# Reading a minibinder interface, replacement by replacement

The target is a DUF427 domain-containing protein: MTKTGKARAVVKGTTVAEATEWEEVEGNVYFPPSSVRAEVLEKAELTTFCPWKGTASYYTLKVGDEKLENAAWYYPTPKDAAKEIKDHVAFYKSKVTVTVEVYQVSQEECK

The starting design is an 82-residue minibinder: GGPSPEDRARAQAHVRELVRKYRSGKMSLAEVLEIVAKPDLLDAAIKAAPEVLRADAKQAKKVFKAQGYDLDSPKLKRLLDA

A model of the two together, with the target as the first chain:
């Protein structure tokens, strides 16, 4: 489901992703690949298989001196049901602080 | 439409590979718990290796709560509170 507003992923005070449009699937924020700082991403060897989405590949995050192994995942070749999140990056909330603020039209309709 | 029995079995086999790494000392329990906390992998882990998820139920509850799971759901209560 496409959302608009502000989504941000932060590691130890450093923003690693920030987007004004993103996808939400099964309670996870999927950041467009262009919204993620490429210099903090290191491709990892881990993969996992999701019956609905296909094979997930993983990134290790390198932020300053911090190394967060397998802290993010993405679907380079998703199944049709997940095609809208191809290459989008999701983060484990146990390792990365993810916040969202959804913009609303109702504020403009006050009165 | 939905995932085939073969796709579900493939996910379970993947979890068994993670468990083999844990039992051989190549992966910690915390790493396994964090990897399977992804929603679409947790169901496979409950089927394939519930005993590994229970090996440190306190740690598992902490990880799953941080990922946004409802620890009071029947599924997680049966897994972690039994």
């Amino acid at each position: 489901m496409t959302k608009t507003g502000k989504a941000r992923a932060v590691v130890k005070g450093t923003t690693v992703a920030e987007a004004t449009e993103w996808e939400e699937v099964e309670g996870n924020v999927y950041f467009p690949p262009s919204s993620v700082r490429a210099e903090v991403l290191e491709k990892a060897e881990l993969t996992t298989f999701c019956p609905w989405k296909g094979t997930a590949s993983y990134y290790t995050l390198k932020v300053g001196d911090e190394k967060l192994e397998n802290a993010a995942w993405y679907y380079p070749t998703p199944k049709d049901a997940a095609k809208e999140i191809k290459d989008h990056v999701a983060f484990y909330k146990s390792k990365v602080t993810v916040t969202v603020e959804v913009y609303q039209v109702s504020q403009e309709e006050c009165k | 439409g939905g995932p085939s029995p073969e796709d579900r079995a493939r996910a379970q086999a993947h979890v068994r590979e993670l468990v083999r790494k844990y039992r051989s000392g190549k992966m910690s329990l915390a790493e396994v718990l964090e990897i399977v906390a992804k929603p679409d992998l947790l169901d496979a882990a409950i089927k394939a290796a519930p005993e590994v998820l229970r090996a440190d139920a306190k740690q598992a509850k902490k990880v799953f709560k941080a990922q946004g799971y409802d620890l009071d759901s029947p599924k997680l209560k049966r897994l972690l509170d039994a």

The site combines target strand residues, including Asn28, Tyr30, Thr48, Phe49, Cys50, Lys53 and Trp73, with loop residues such as Glu26, Leu46, Pro51, Trp52, Tyr75, Lys79 and Tyr92 through Lys95. The binder's first helix lies along the target's Thr48 to Pro51. Its second helix and the following loop face the target's Leu46, Trp73 and Tyr92, and its fifth helix reaches Lys93 and Ser94.

All structures and binding effects here are model predictions, and experiments might show something different. Each variant is built from, and compared with, the incumbent, meaning the best design so far.

## Gly2Ser + Pro3Ser + Pro5Glu

The Gly2Ser + Pro3Ser + Pro5Glu variant has a lower predicted affinity than the starting design. In the starting binder, loop residue Pro3 rests against the target's Pro51 and Trp52, Gly2 grazes that tryptophan, and Pro5 in helix 1 has no lasting partner. The variant cannot be placed reliably, so its contacts are unknown. Losing a nonpolar ring beside the tryptophan may be costly, but the three replacements cannot be separated.

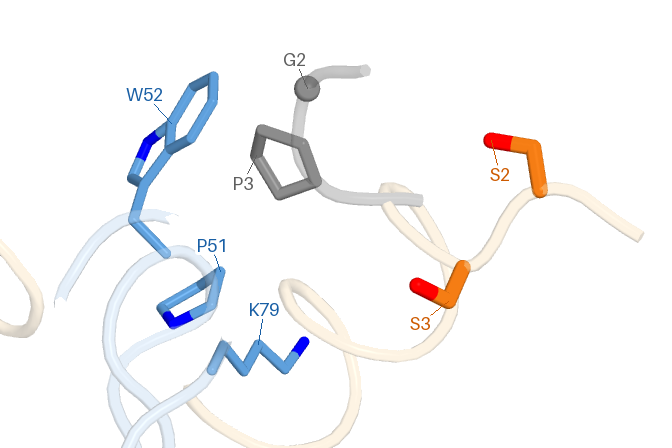
Pro3Ser and Gly2Ser overlaid on the earlier pose near target Pro51, Trp52 and Lys79, with old side chains gray, new ones orange and target residues blue. In every panel, a dashed line is a polar contact in that particular model; the text follows the consensus of the predictions, so the two can differ.

## Arg8Glu + Arg10Phe + Leu41Tyr

With Arg8Glu + Arg10Phe + Leu41Tyr, modelled recognition of the target is poorer. In the incumbent's first helix, Arg10 lies against target Phe49 and Arg8 only brushes target Pro51, while the binder's loop residue Leu41 meets target Thr48. No dependable pose emerges for the variant. The added aromatic bulk or the altered charge could be responsible.

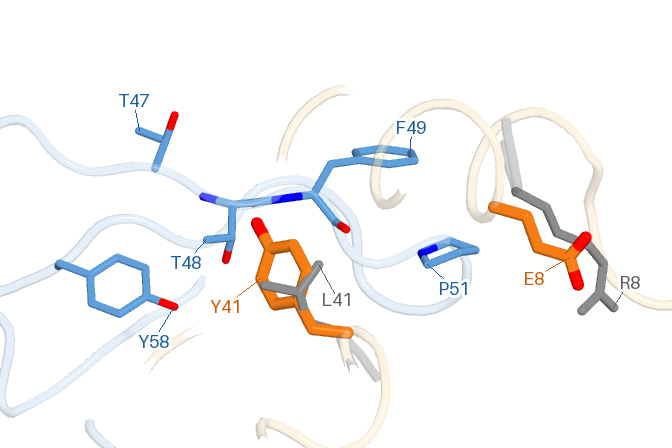
Leu41Tyr and Arg8Glu overlaid on the earlier pose, near target Thr48, Phe49, Pro51 and Tyr58.

## Leu41Tyr + Ala66Glu

Leu41Tyr + Ala66Glu seems to hurt predicted binding. It alters the binder's Leu41, beside target Thr48, and its Ala66 in helix 5, beside target Ser94. Again the binding arrangement is uncertain. Tyrosine at 41 is shared with the previous variant, which suggests a poor fit there, although the new glutamate may also contribute.

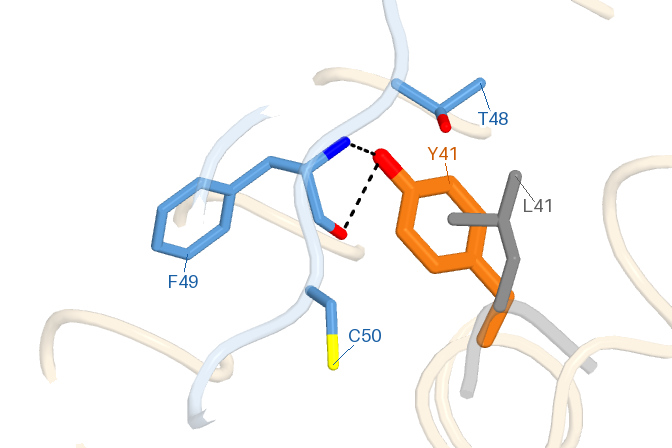
Leu41Tyr beside target Thr48, Phe49 and Cys50.

## Asp81Asn

The Asp81Asn variant's computed affinity is about the same as the incumbent's. This loop position near the binder's C-terminus has no persistent contact with the target as either residue, so its charge appears to matter little. The starting design remains the incumbent.

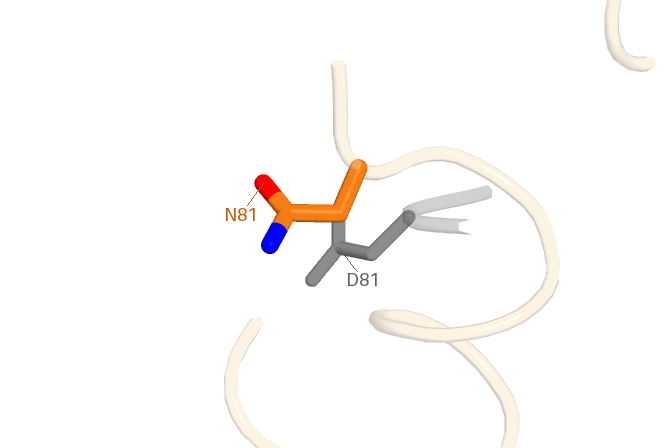
Asp81Asn, with no target residue near enough to be drawn.

## Ile35Ala + Leu41Pro

In the Ile35Ala + Leu41Pro variant, predicted recognition is poorer. The binder's Ile35, in helix 2, leans on target Leu46 and forms a backbone hydrogen bond with target Tyr92. Alanine offers less nonpolar surface, while proline at 41 restricts the loop and removes the leucine that meets target Thr48. Either could matter, and the variant has no trustworthy pose to distinguish them.

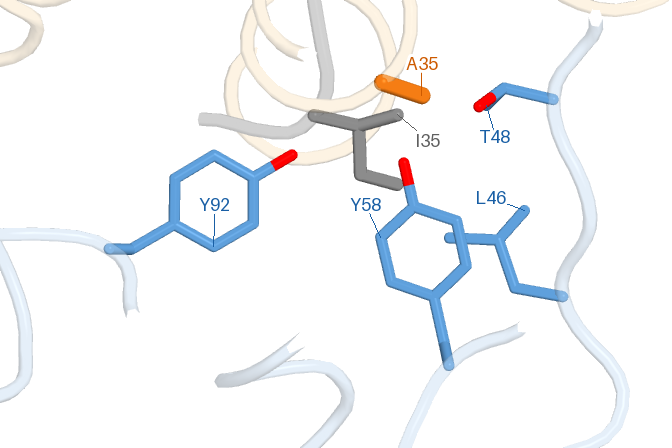
Ile35Ala among target Leu46, Thr48, Tyr58 and Tyr92.

## His14Ser + Lys38Pro + Ala82Gln

His14Ser + Lys38Pro + Ala82Gln seems to help predicted binding greatly, and this variant becomes the incumbent. In the binder's first helix, Ser14 keeps the histidine's contact with target Thr48 and adds a hydrogen bond to the backbone of target Phe49. A short polar side chain plausibly lets the helix sit close to that strand.

In the binder's loop, Pro38 gives up the lysine's hydrogen bonds to target Thr48 and Tyr75, but stays against Trp73 and now also meets Tyr92. Binder position 82 remains clear of the target. The contacts point toward positions 14 and 38, without showing which replacement earns the gain.

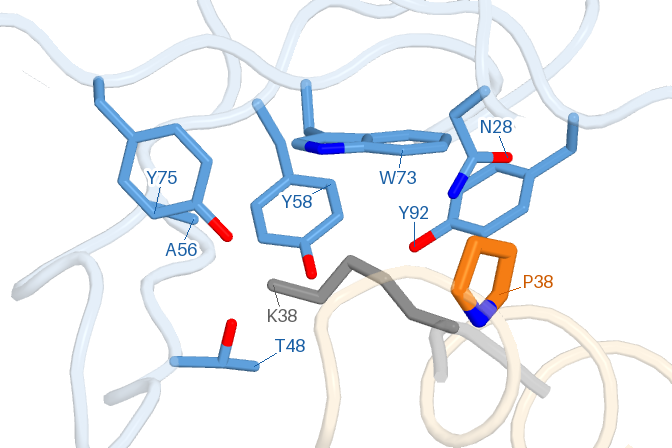
Lys38Pro near target Thr48, Trp73, Tyr75 and Tyr92.

## Pro38Asn

Pro38Asn gives a higher predicted affinity and is carried forward. The binder's asparagine lies against target Trp73 and Tyr92, just as the proline does, so the contacts do not explain the improvement. A less constrained loop backbone is one possibility.

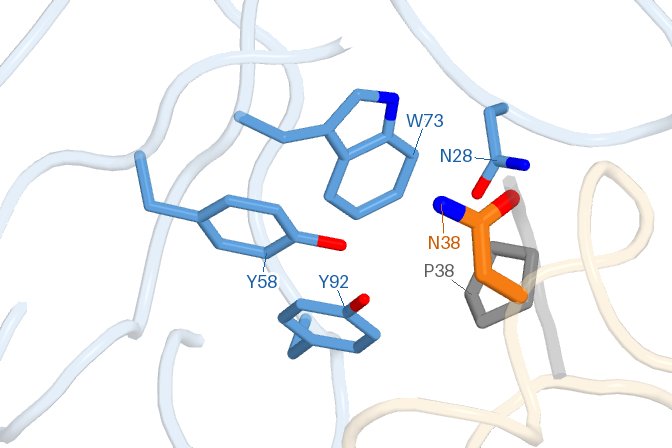
Pro38Asn near target Asn28, Tyr58, Trp73 and Tyr92.

## Ala11Leu + Leu41Phe

Modelled recognition is far poorer with Ala11Leu + Leu41Phe. The incumbent's Ala11, in helix 1, touches target Phe49 and Pro51, whereas leucine keeps only Pro51. The binder's Phe41 spreads from target Thr48 onto Phe49 and Cys50, and its Ile35 gains target Tyr58.

Meanwhile, binder Ser14 loses its packing with target Thr48, and binder Asn38 leaves target Trp73 and Tyr92. The larger side chains may be wedging the surfaces apart, making local contacts at the expense of the overall fit.

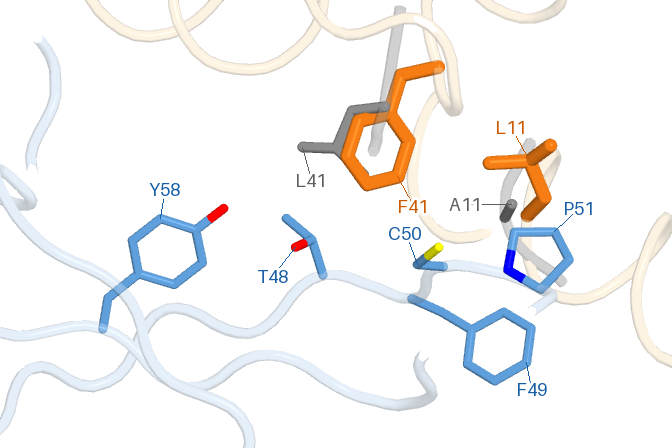
Leu41Phe and Ala11Leu beside target Thr48, Phe49, Cys50 and Pro51.

## Asp40Arg

Asp40Arg seems to hurt predicted binding severely. The incumbent's loop residue Asp40 forms a salt bridge with target Lys53, hydrogen bonds with target Tyr30 and Tyr75, and fits against Cys50 and Lys53, although the target's like-charged Glu26 is nearby. The variant cannot be positioned with confidence. Arginine is longer and positive, so it probably suits neither the space nor the lysine.

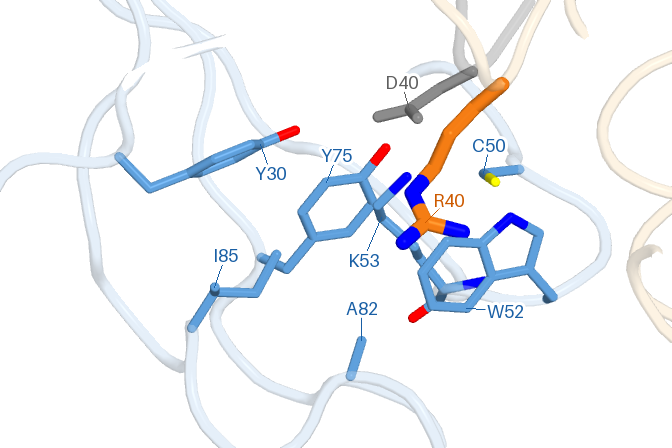
Asp40Arg overlaid on the earlier pose, near target Tyr30, Cys50, Lys53 and Tyr75.

## Ser14Phe + Met27Trp + Asp40Gln

The Ser14Phe + Met27Trp + Asp40Gln variant has a much lower computed affinity, and its pose is unresolved. Phenylalanine at binder position 14 lacks the hydroxyl that bonds to the target's Phe49 backbone, and glutamine at 40 lacks the charge that pairs with target Lys53. The binder's loop residue Met27 only skims target Asn70. The first two losses look more consequential, but that is an inference.

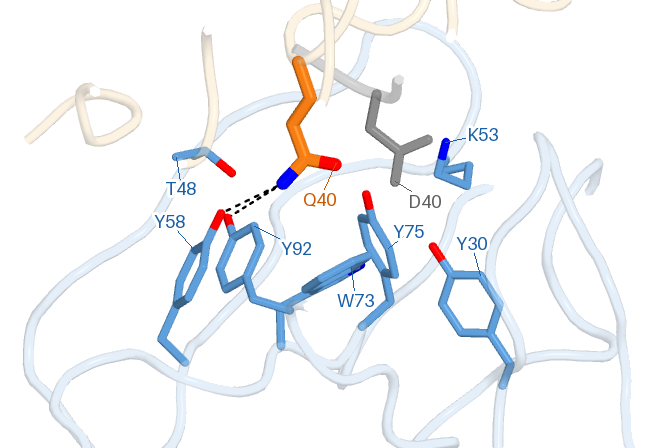
Asp40Gln near target Tyr30, Lys53, Trp73 and Tyr75.

## Asp7Leu + Ser14Gly + Asn38Met

With Asp7Leu + Ser14Gly + Asn38Met, predicted recognition is far poorer. In the binder's first helix, Leu7 keeps contact with target Phe49 and Pro51 and touches Lys79, but cannot make the aspartate's salt bridge to it. Gly14 loses the serine's contacts altogether, and Met38 holds target Trp73 but not Tyr92.

Elsewhere, binder Ala11 parts from target Phe49, and binder Asp40 loses its hydrogen bond to target Tyr30 and its packing with Lys53. Removing several polar side chains together appears to loosen the interface broadly.

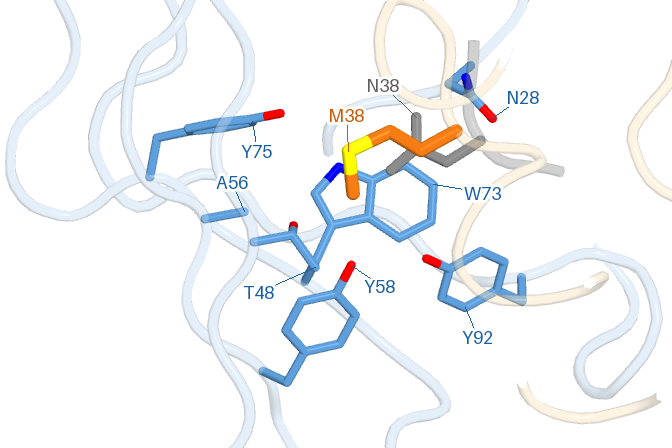
Asn38Met near target Asn28, Trp73, Tyr75 and Tyr92.

## Ala11Val

Ala11Val seems to hurt predicted binding greatly. Like leucine earlier, valine at this binder position retains target Pro51 and loses Phe49. The binder's Ile35 gains packing with target Tyr92, but its Asn38 loses that residue and its Asp40 no longer bonds to target Tyr30. Because this replacement comes alone, it is good evidence that even modest extra bulk at 11 can disturb distant contacts.

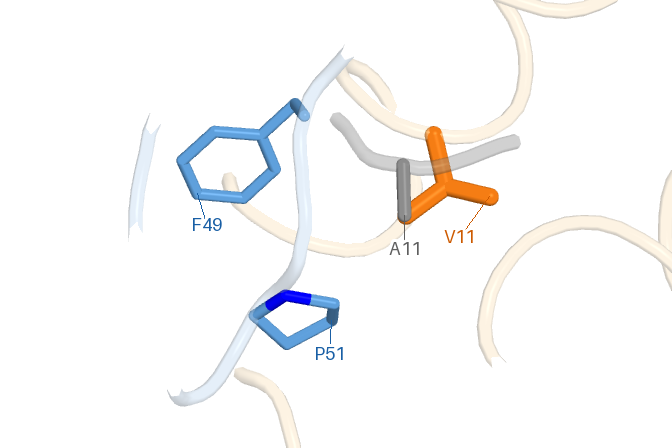
Ala11Val facing target Phe49 and Pro51.

## Gly2Leu + Ala66His

The Gly2Leu + Ala66His variant has a higher predicted affinity and becomes the incumbent. Binder position 2 makes no stable contact before or after, and His66 sits against target Ser94 as the alanine does. The gains lie elsewhere, in hydrogen bonds from binder Asn38 to target Asn28, binder Asp40 to target Trp73, and binder Gln67 to target Ser94. A small adjustment of the pose could explain them. Histidine is the replacement at the interface, but its effect is not isolated.

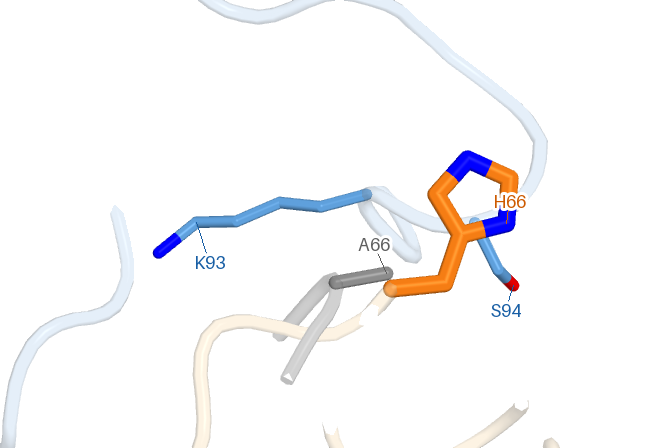
Ala66His beside target Lys93 and Ser94.

## Ser14Asn + His66Ala

Modelled recognition is poorer in the Ser14Asn + His66Ala variant. The binder's Asn14 preserves the serine's contacts and adds packing with target Phe49, while Ala66 still meets target Ser94. However, binder Ala11 loses target Phe49, and binder Asn38 loses its hydrogen bonds to target Asn28 and Tyr92. The longer residue at 14 may displace helix 1, or removing the histidine may undo the previous adjustment.

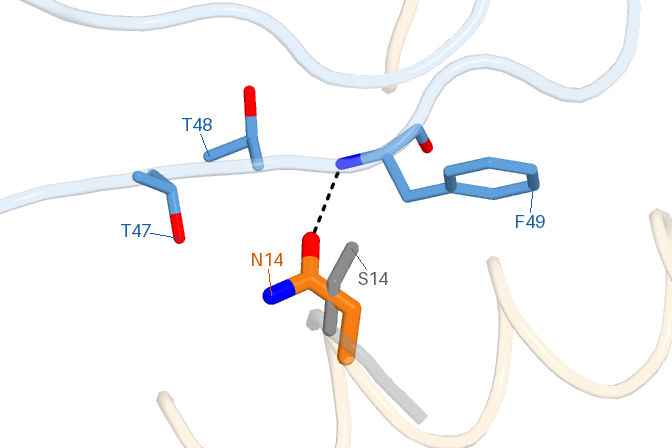
Ser14Asn beside target Thr47, Thr48 and Phe49.

## Asn38Trp + Pro39Arg

Asn38Trp + Pro39Arg seems to hurt predicted binding severely, despite many new contacts. The binder's Trp38 covers target Asn28, Trp73, Tyr92 and Lys93, but lacks the asparagine's hydrogen bonds. Its loop neighbor Arg39 abandons the proline's contact with target Glu26, bonding instead to Tyr58 and Tyr92 and touching Trp73.

Binder Glu31 trades proximity to the target's like-charged Glu69 for a salt bridge with Lys95, and binder Leu18 and His66 reach target Thr48 and Lys93, respectively. Yet binder Ala11 leaves target Phe49 and binder Ile35 leaves target Leu46. The enlarged loop apparently shifts the binder into a less favorable fit.

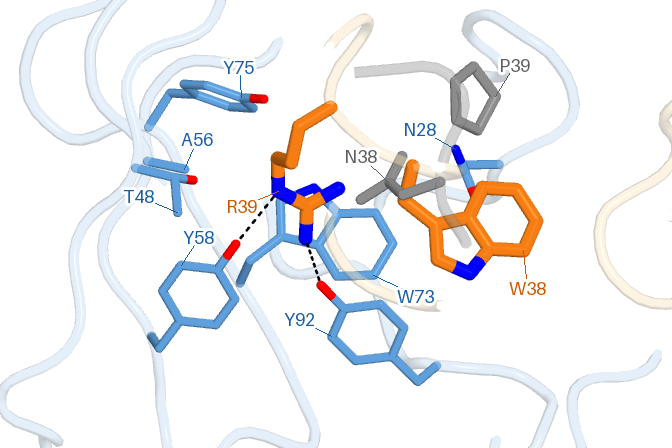
Asn38Trp and Pro39Arg among target Asn28, Tyr58, Trp73 and Tyr92.

## Asp40Val

The Asp40Val variant's computed affinity is much lower than the incumbent's. Valine touches only target Glu26, giving up the salt bridge to Lys53, the hydrogen bonds to Tyr30, Trp73 and Tyr75, and the contact with Cys50. Binder Leu18 gains target Thr48, but binder Pro3 loses target Trp52, Ala11 loses Phe49, and Ile35 loses its backbone bond to Tyr92. Relieving the repulsion from Glu26 evidently does not compensate. Together with the arginine and glutamine variants, this suggests that the site needs a short, negative hydrogen-bond acceptor.

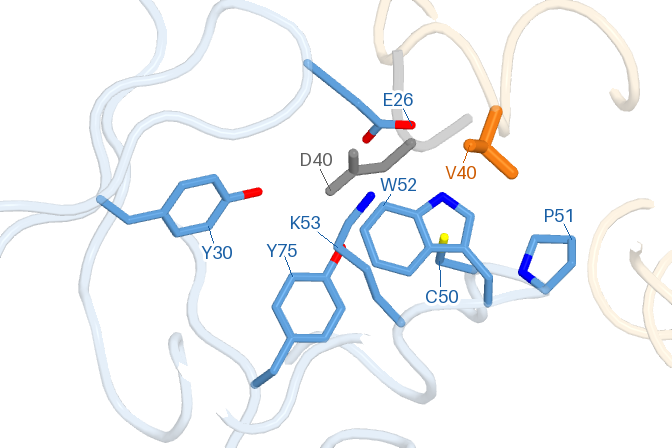
Asp40Val near target Glu26, Tyr30, Cys50, Lys53 and Tyr75.

## The final design

The best design carries Gly2Leu + His14Ser + Lys38Asn + Ala66His + Ala82Gln. Its interface is modelled with confidence, and its predicted binding is far better than that of the starting design.

Its sequence is: GLPSPEDRARAQASVRELVRKYRSGKMSLAEVLEIVANPDLLDAAIKAAPEVLRADAKQAKKVFKHQGYDLDSPKLKRLLDQ

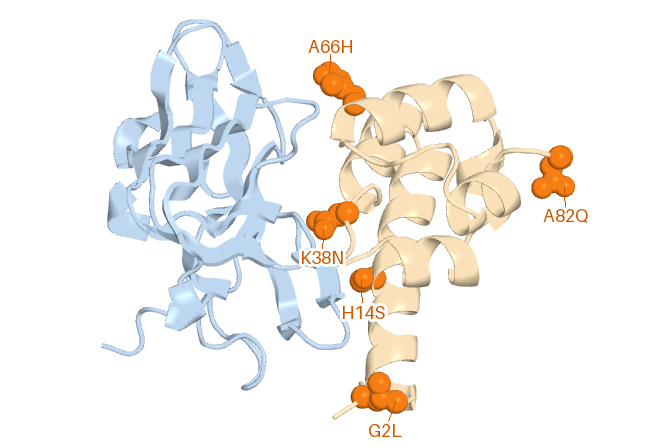
The final complex, with the target pale blue, the binder pale orange and the side chains that differ from the start as orange spheres.

## What this target wants from a binder

The predictions favor aspartate at binder position 40, paired with target Lys53 and hydrogen bonded to Tyr30, Trp73 and Tyr75. They favor alanine at 11, close against target Phe49 and Pro51, and asparagine at 38, where it can meet target Trp73 and Tyr92 and bond to Asn28 and Tyr92. Single replacements support all three choices.

Evidence from combined replacements favors serine at binder position 14 for the target's Phe49 backbone, and histidine at 66 beside target Ser94. It also favors keeping the binder's Pro3 against target Trp52, Asp7 paired with target Lys79, and the aliphatic Ile35 and Leu41 against target Leu46 and Thr48.

The predictions argue against enlarging binder position 11, removing the negative charge at 40, and, less directly, placing aromatic rings at 14, 38 or 41. They favor a close fit with well-placed polar groups over bulk that adds contacts in one place while undoing them in another.